Scientist: How does a small helical protein grip a surface that mixes aromatic rings, acidic side chains and exposed loop backbone? That is the problem this site on a bacterial prolyl aminopeptidase poses.

The target: MNIYPIDSSSLMLLKEISIRTFKETFSHSNTPEDMEVYLAAHFSTEQLQSELANPHSNFYFAEINNKVVGYLKLNFSTAQTESFDLNAVEIERIYVLSQFQGTGIGKRLYQHALEFAKQRMAKYLWLGVWEHNSKAIEFYKKNGLEIFDKHIFRLGDDEQTDWLMRIELN

The starting minibinder: MRAIFRAAARALRFMVRFGRRSLRDGRIVASYLRRLAEKASPEEAEVLRELAAELESRGFKSSQELVEELSEMIRELEERSRE

Predicted complex (target, then binder):
Amino acid sequence: MNIYPIDSSSLMLLKEISIRTFKETFSHSNTPEDMEVYLAAHFSTEQLQSELANPHSNFYFAEINNKVVGYLKLNFSTAQTESFDLNAVEIERIYVLSQFQGTGIGKRLYQHALEFAKQRMAKYLWLGVWEHNSKAIEFYKKNGLEIFDKHIFRLGDDEQTDWLMRIELN
Amino acid sequence: MRAIFRAAARALRFMVRFGRRSLRDGRIVASYLRRLAEKASPEEAEVLRELAAELESRGFKSSQELVEELSEMIRELEERSRE
């Protein structure tokens, strides 16, 4: 298995795996129409090209037998989705195709993120995780991350909470 | 009843629910509204384009600020859908 940084030459592969992993994770709880609208907006060619061009975001593929099976998006500096510490690194996206889950690939992507953050002399590696994603929360707790804050998104009666989790590196 | 406004409100609700912290740029939503406007009557298209322009003209300090603005737009779209 190989984990490597990518650039805009991998745009269409990035789009493909982003869409597939998002559908696998979230499609069972919504309609196909809603899913397609969301994917067209958030994973459009234009949006992903803009994200790939951001000098403060890095994307990586995990590849097995010439197949891309997972990907990682790291943000630092001003590209982070929360502004609590400019000297931190965020895991914004870490996904593995469902048929390859449970094989250690997610752990390897996480370790790559940890190594990147350490090489940057970052104070923290952090992420946000949906409150009901108990599997991911347990995984991160096992890896030494702890909840330090939350972000609540309210839309009428619908309330969604992301836990913010971090590990101190230095 | 204006089905296009109901569809827009539904899509915006979904974007908020699943985008959360990643939904930081009003231009993603504006782009969707402009594409929807291409399928709308002239009157409906004007409403959608005005909402898109508002999102494009504003800087948002956080995803929370954008979500609050979208909450107001969703309410307006739902009201217009029932006229």
């Amino acid at each position: 298995m190989n984990i490597y940084p990518i650039d805009s030459s991998s745009l269409m592969l990035l789009k493909e795996i982003s869409i597939r992993t998002f559908k696998e994770t979230f499609s069972h709880s919504n309609t196909p129409e809603d899913m397609e609208v969301y994917l067209a907006a958030h994973f459009s060619t234009e949006q992903l090209q803009s994200e790939l061009a951001n000098p403060h975001s890095n994307f990586y593929f995990a590849e097995i037998n010439n197949k891309v099976v997972g990907y990682l998006k790291l943000n630092f500096s001003t590209a982070q989705t929360e502004s609590f510490d400019l000297n931190a690194v965020e895991i914004e996206r870490i996904y593995v195709l469902s048929q390859f889950q449970g094989t250690g690939i997610g752990k390897r992507l996480y370790q790559h993120a940890l190594e990147f953050a350490k090489q940057r002399m970052a104070k923290y590696l952090w992420l946000g995780v949906w409150e009901h994603n108990s599997k991911a929360i347990e995984f991160y707790k096992k890896n030494g991350l702890e909840i330090f804050d939350k972000h609540i998104f309210r839309l009428g009666d619908d309330e969604q909470t992301d836990w913010l989790m971090r590990i101190e590196l230095n | 009843m204006r089905a296009i406004f109901r569809a827009a409100a539904r899509a915006l609700r979904f974007m908020v629910r699943f985008g959360r912290r990643s939904l930081r740029d009003g231009r993603i939503v504006a782009s969707y509204l402009r594409r929807l406007a291409e399928k709308a009557s002239p009157e409906e298209a004007e409403v959608l384009r005005e909402l898109a322009a508002e999102l494009e003209s504003r800087g948002f300090k956080s995803s929370q600020e954008l979500v609050e603005e979208l909450s107001e737009m969703i309410r307006e779209l739902e009201e217009r859908s029932r006229e």

Colleague: It has to match both shape and polarity. Every structure and outcome here is computed, not measured.

Scientist: Take phenylalanine 18 to valine with leucine 23 to arginine. Phe18 sits against the target's Phe22, Phe26 and Tyr38, while Leu23 grazes its His42.

Colleague: Predicted affinity increases, and this becomes the working design. The binder shifts, with Val18 against the target's Phe26 and Tyr38. Arg23 lies along the target's Thr81 and Glu82, hydrogen bonding to Thr81 backbone to backbone. Arginine may suit that polar loop, but either substitution could be responsible.

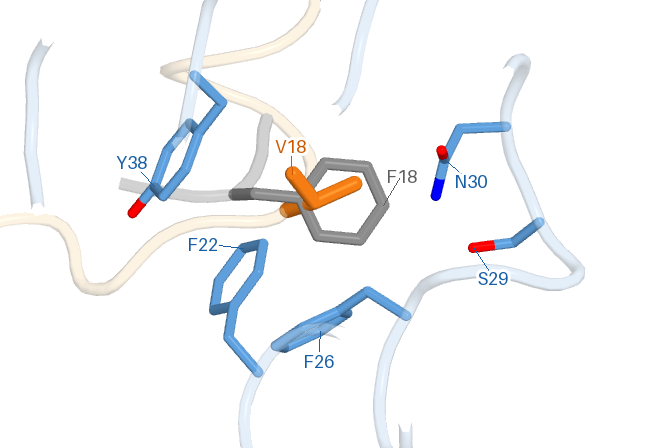
Phenylalanine 18 to valine near the target's Phe22, Phe26 and Tyr38, with the old side chain gray, the new orange and target residues blue. These views use one predicted model apiece and draw its polar contacts as dashes; the text goes by what most predictions agree on, which may be fewer bonds.

Scientist: What about arginine 10 to isoleucine, serine 22 to glutamine and glutamine 64 to glutamate? Respectively, these residues contact the target's Asp34, its Thr81, and its strand from His151 to Phe153.

Colleague: That mutant ranks far worse, with no reliable placement on the target. Isoleucine cannot keep Arg10's salt bridge, which might contribute.

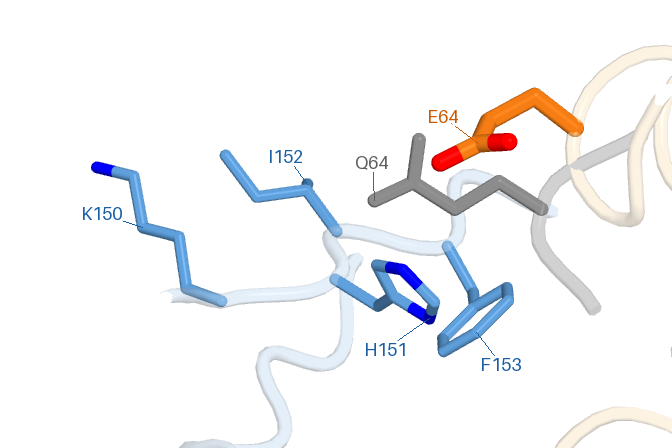
Glutamine 64 to glutamate beside the target's His151, Ile152 and Phe153.

Scientist: And arginine 23 to methionine, tyrosine 32 to arginine and isoleucine 74 to methionine? Arg23 holds the target's Thr81 loop, Tyr32 touches its Val37, and Ile74 its Leu155.

Colleague: Predicted binding is much weaker. In a shifted pose, Arg32 pairs with the target's Glu33 and Asp34, and Met74 keeps the leucine contact. Met23 leaves the loop, a loss the new salt bridges may not offset.

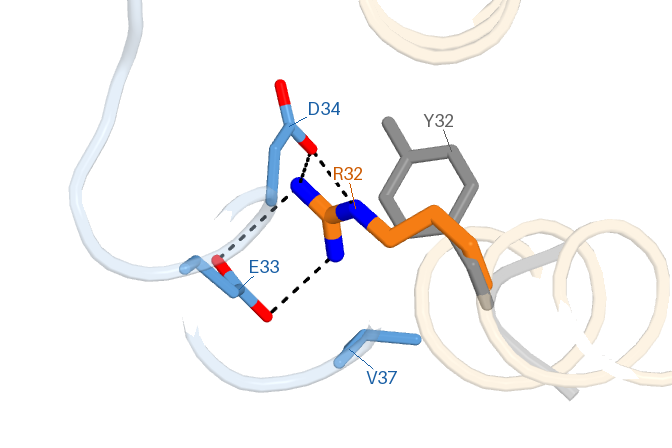
Tyrosine 32 to arginine by the target's Glu33, Asp34 and Val37, with the old binder overlaid on the new pose.

Scientist: Consider arginine 17 to alanine with arginine 24 to leucine. Arg17 forms a salt bridge with the target's Asp158, and Arg24 bonds to its Thr78 backbone.

Colleague: The pair is predicted to be very damaging. The binder moves, and neither replacement keeps a lasting contact, plausibly because neither side chain can donate a hydrogen bond.

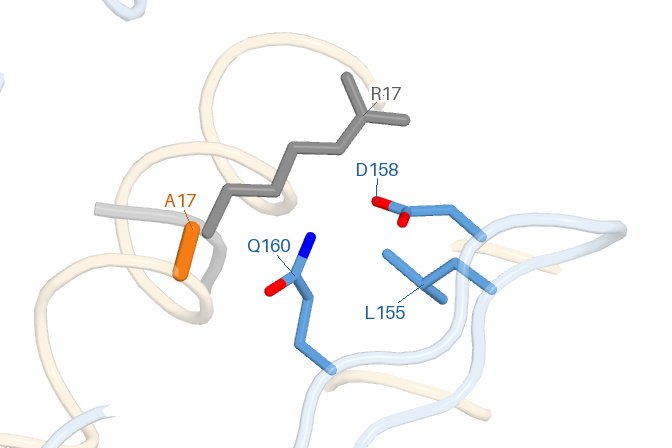
Arginine 17 to alanine near the target's Leu155, Asp158 and Gln160.

Scientist: Glu69, in the fourth helix, has no persistent target contact. What does glutamate 69 to leucine do?

Colleague: It is expected to help, and it joins the working design. Leu69 also stays off the target, but the binder's Arg20 gains salt bridges to the target's Glu82 and Asp162. Removing a negative charge might suit this acidic site, or leucine might steady the helix; its own contacts offer no explanation.

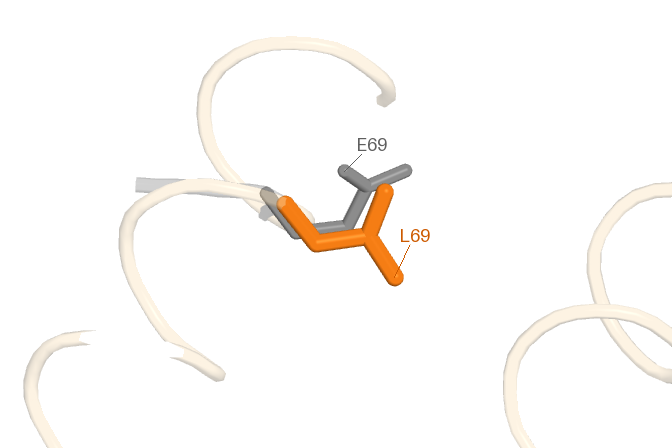
Glutamate 69 to leucine, with no target residue close enough to draw.

Scientist: How about valine 18 to isoleucine with glutamine 64 to arginine? Val18 now touches the target's Phe22 and Tyr38. Gln64 rests on its His151 and Phe153 and bonds to its Ile152 backbone.

Colleague: Predicted affinity decreases sharply. Ile18 keeps its aromatic neighbors and adds the target's Phe26, but Arg64 only brushes the histidine. The binder's Arg21 also loses the target's Phe153 and Asp162. A loosened hold on the strands seems the likelier cause.

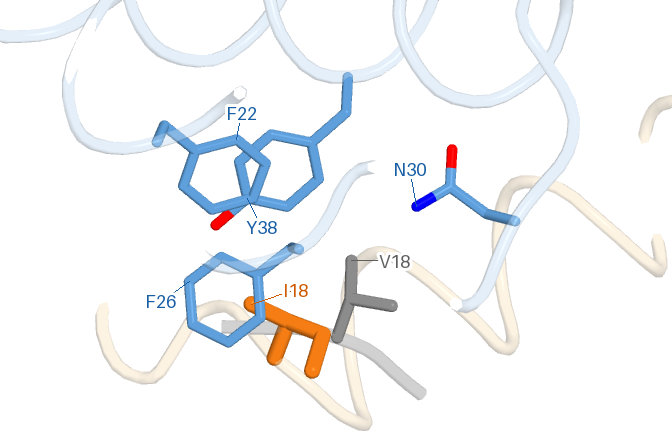
Valine 18 to isoleucine among the target's Phe22, Phe26 and Tyr38.

Scientist: Now arginine 21 to leucine, arginine 23 to tyrosine and tyrosine 32 to phenylalanine. Arg21 engages the target's Phe153 and Asp162, Arg23 its loop from Thr78 to Ser83, and Tyr32 its Val37.

Colleague: This one ranks far worse. Phe32 preserves its contact, but Leu21 loses both partners. Tyr23 still lies along the loop, without the bonds to the target's Thr78 and Gln80 backbone. The missing arginine head groups probably matter.

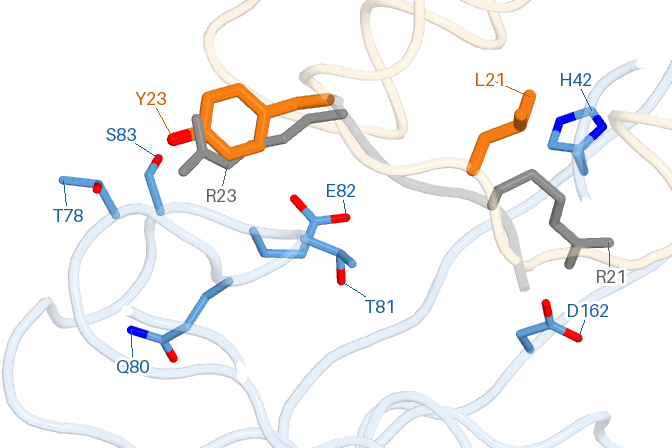
Arginine 23 to tyrosine and arginine 21 to leucine, with the target's Thr78, Gln80, Thr81 and Asp162.

Scientist: What of serine 22 to valine with lysine 61 to phenylalanine? Ser22 touches the target's Thr81, and Lys61's backbone bonds to its Ser83.

Colleague: They are expected to hurt badly. The pose changes and both contacts disappear, suggesting that these binder loops no longer fit against the target's loop.

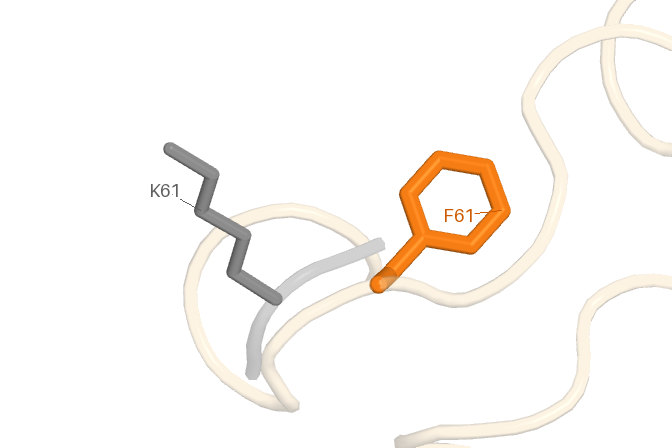
Lysine 61 to phenylalanine, with the old binder overlaid on the new pose and no target residue in range.

Scientist: Suppose arginine 23 to tyrosine comes with serine 63 to threonine. Arg23 holds that same loop, while Ser63 bonds to the target's Glu82 and His151 and touches its Phe153.

Colleague: Predicted binding is far weaker. Tyr23 merely rests on the target's Thr81, and Thr63 keeps the glutamate and phenylalanine but loses the histidine. The thinner hydrogen-bond network may explain it, though neither substitution is isolated.

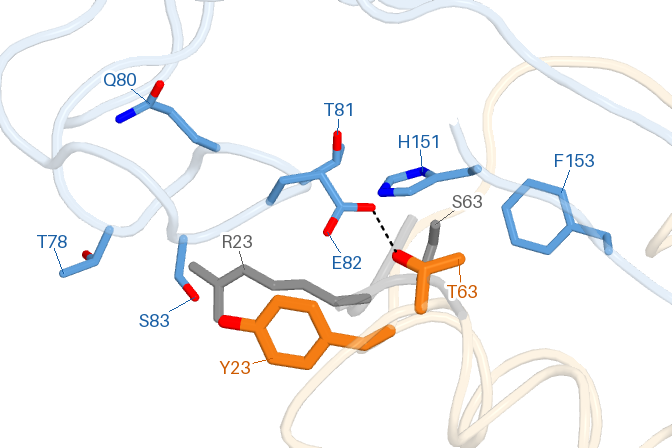
Arginine 23 to tyrosine and serine 63 to threonine near the target's Thr81, Glu82, His151 and Phe153.

Scientist: Take arginine 24 to histidine, aspartate 25 to glutamate and glutamine 64 to glutamate. Arg24 now touches the target's Ala79, Asp25 hardly reaches its His42, and Gln64 lies on its His151 strand.

Colleague: The combination is predicted to be advantageous and becomes the working design. His24 bonds to the target's Thr78 and Gln80 backbone, and Glu25 bonds to its His42, probably thanks to the extra methylene. Arg20 loses its salt bridges, and the credit cannot be divided. Glu64 keeps glutamine's contacts, so the earlier setback involving it more likely arose at binder position 10 or 22.

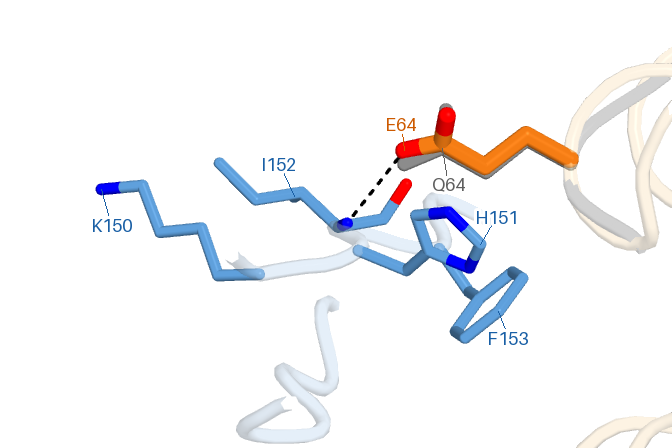
Glutamine 64 to glutamate against the target's His151, Ile152 and Phe153.

Scientist: What about lysine 61 to methionine alone? Lys61's backbone bonds to the target's Ser83.

Colleague: Predicted affinity decreases steeply. That bond goes, as do the contacts of the binder's Ser22 and Arg23 backbone with the target's Thr81. Methionine may disturb how the loop sits.

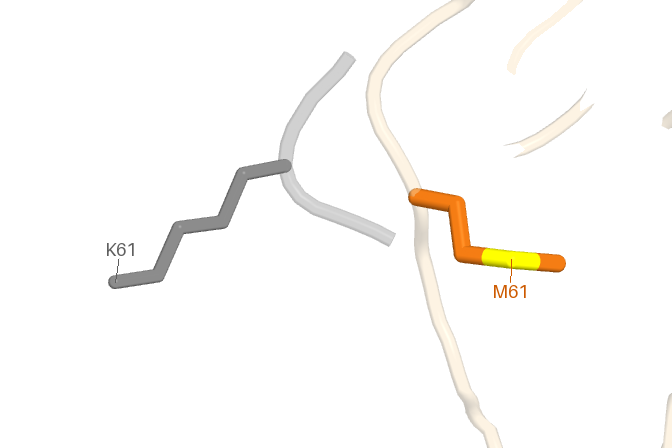
Lysine 61 to methionine, with the old binder overlaid on the new pose and no target residue nearby.

Scientist: And lysine 61 to alanine, at that same backbone contact?

Colleague: It is predicted to be tolerated, ranking about level, so Lys61 stays. Ala61 retains backbone bonding to the target's Ser83. The charge therefore looks dispensable, while larger hydrophobic side chains may favor another loop arrangement.

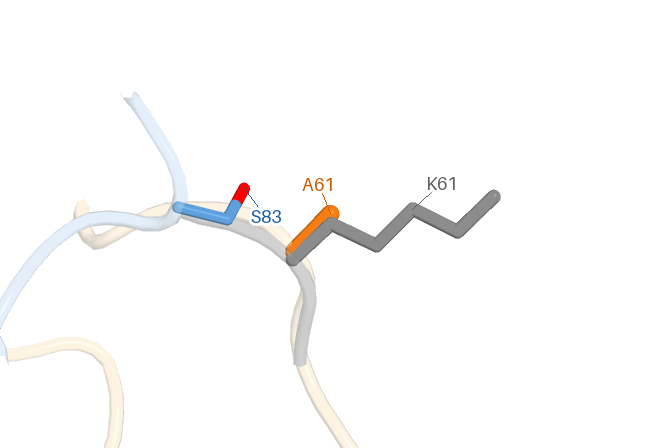
Lysine 61 to alanine beside the target's Ser83.

Scientist: The binder's Arg58 and Glu83 make no regular target contact. What follows from arginine 58 to isoleucine with glutamate 83 to glutamine?

Colleague: Predicted binding is essentially unchanged, and neither is kept. Both replacements remain off the interface, which presumably accounts for it.

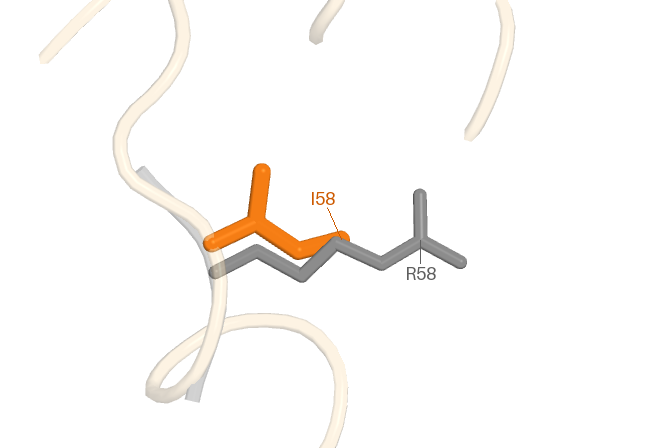
Arginine 58 to isoleucine, with no target residue within drawing distance.

Scientist: How about glutamate 25 to valine with serine 62 to proline? Glu25 bonds to the target's His42, and Ser62 skims its Glu82.

Colleague: The mutant ranks much worse. The binder shifts, Val25 loses the histidine, and Pro62 only grazes the target's Thr81. Valine's side chain cannot hydrogen bond, and proline may constrain the loop; either could be costly.

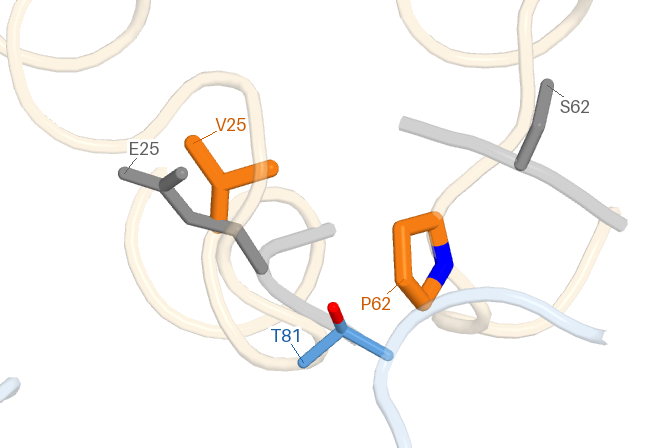
Glutamate 25 to valine and serine 62 to proline near the target's Thr81, with the old binder overlaid on the new pose.

Scientist: And arginine 21 to valine by itself? Arg21 lies on the target's Phe153 and pairs with its Asp162.

Colleague: It is expected to hurt greatly. Val21 holds neither partner, and the binder's Arg23 and Glu25 lose contacts too. Like leucine, valine lacks the reach and charge that apparently let arginine serve both ring and carboxylate.

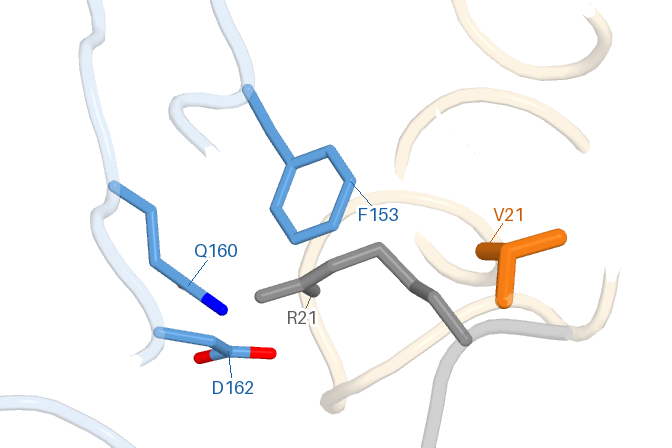
Arginine 21 to valine near the target's Phe153, Gln160 and Asp162.

Scientist: Which design is best overall?

Colleague: The one carrying Val18, Arg23, His24, Glu25, Glu64 and Leu69. It ranks far better than the start, with a confidently predicted interface.

Its sequence: MRAIFRAAARALRFMVRVGRRSRHEGRIVASYLRRLAEKASPEEAEVLRELAAELESRGFKSSEELVELLSEMIRELEERSRE

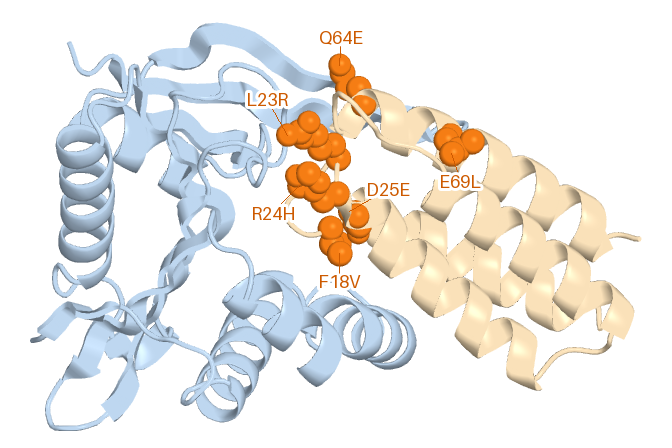
The final complex, with the target pale blue, the binder pale orange and side chains that differ from the start as orange spheres.

Scientist: So what does this target want?

Colleague: The predictions favor Arg21 spanning the target's Phe153 and Asp162, and hydrogen-bond donors such as Arg23 and His24 along the backbone of its Thr78 loop. The binder's Glu25 meets the target's His42, while Ser63 and glutamate or glutamine at 64 line its His151 strand. Hydrophobic Phe14, Met15 and Val18 cover the target's Tyr38, and Arg10 pairs with its Asp34. Much of this rests on contacts or combined substitutions.

The predictions favor lysine or alanine at binder position 61, and leucine over glutamate at 69. They argue against larger hydrophobic residues at 61, and against trading the polar side chains at 21 through 25 for hydrophobic ones, most clearly at Arg21.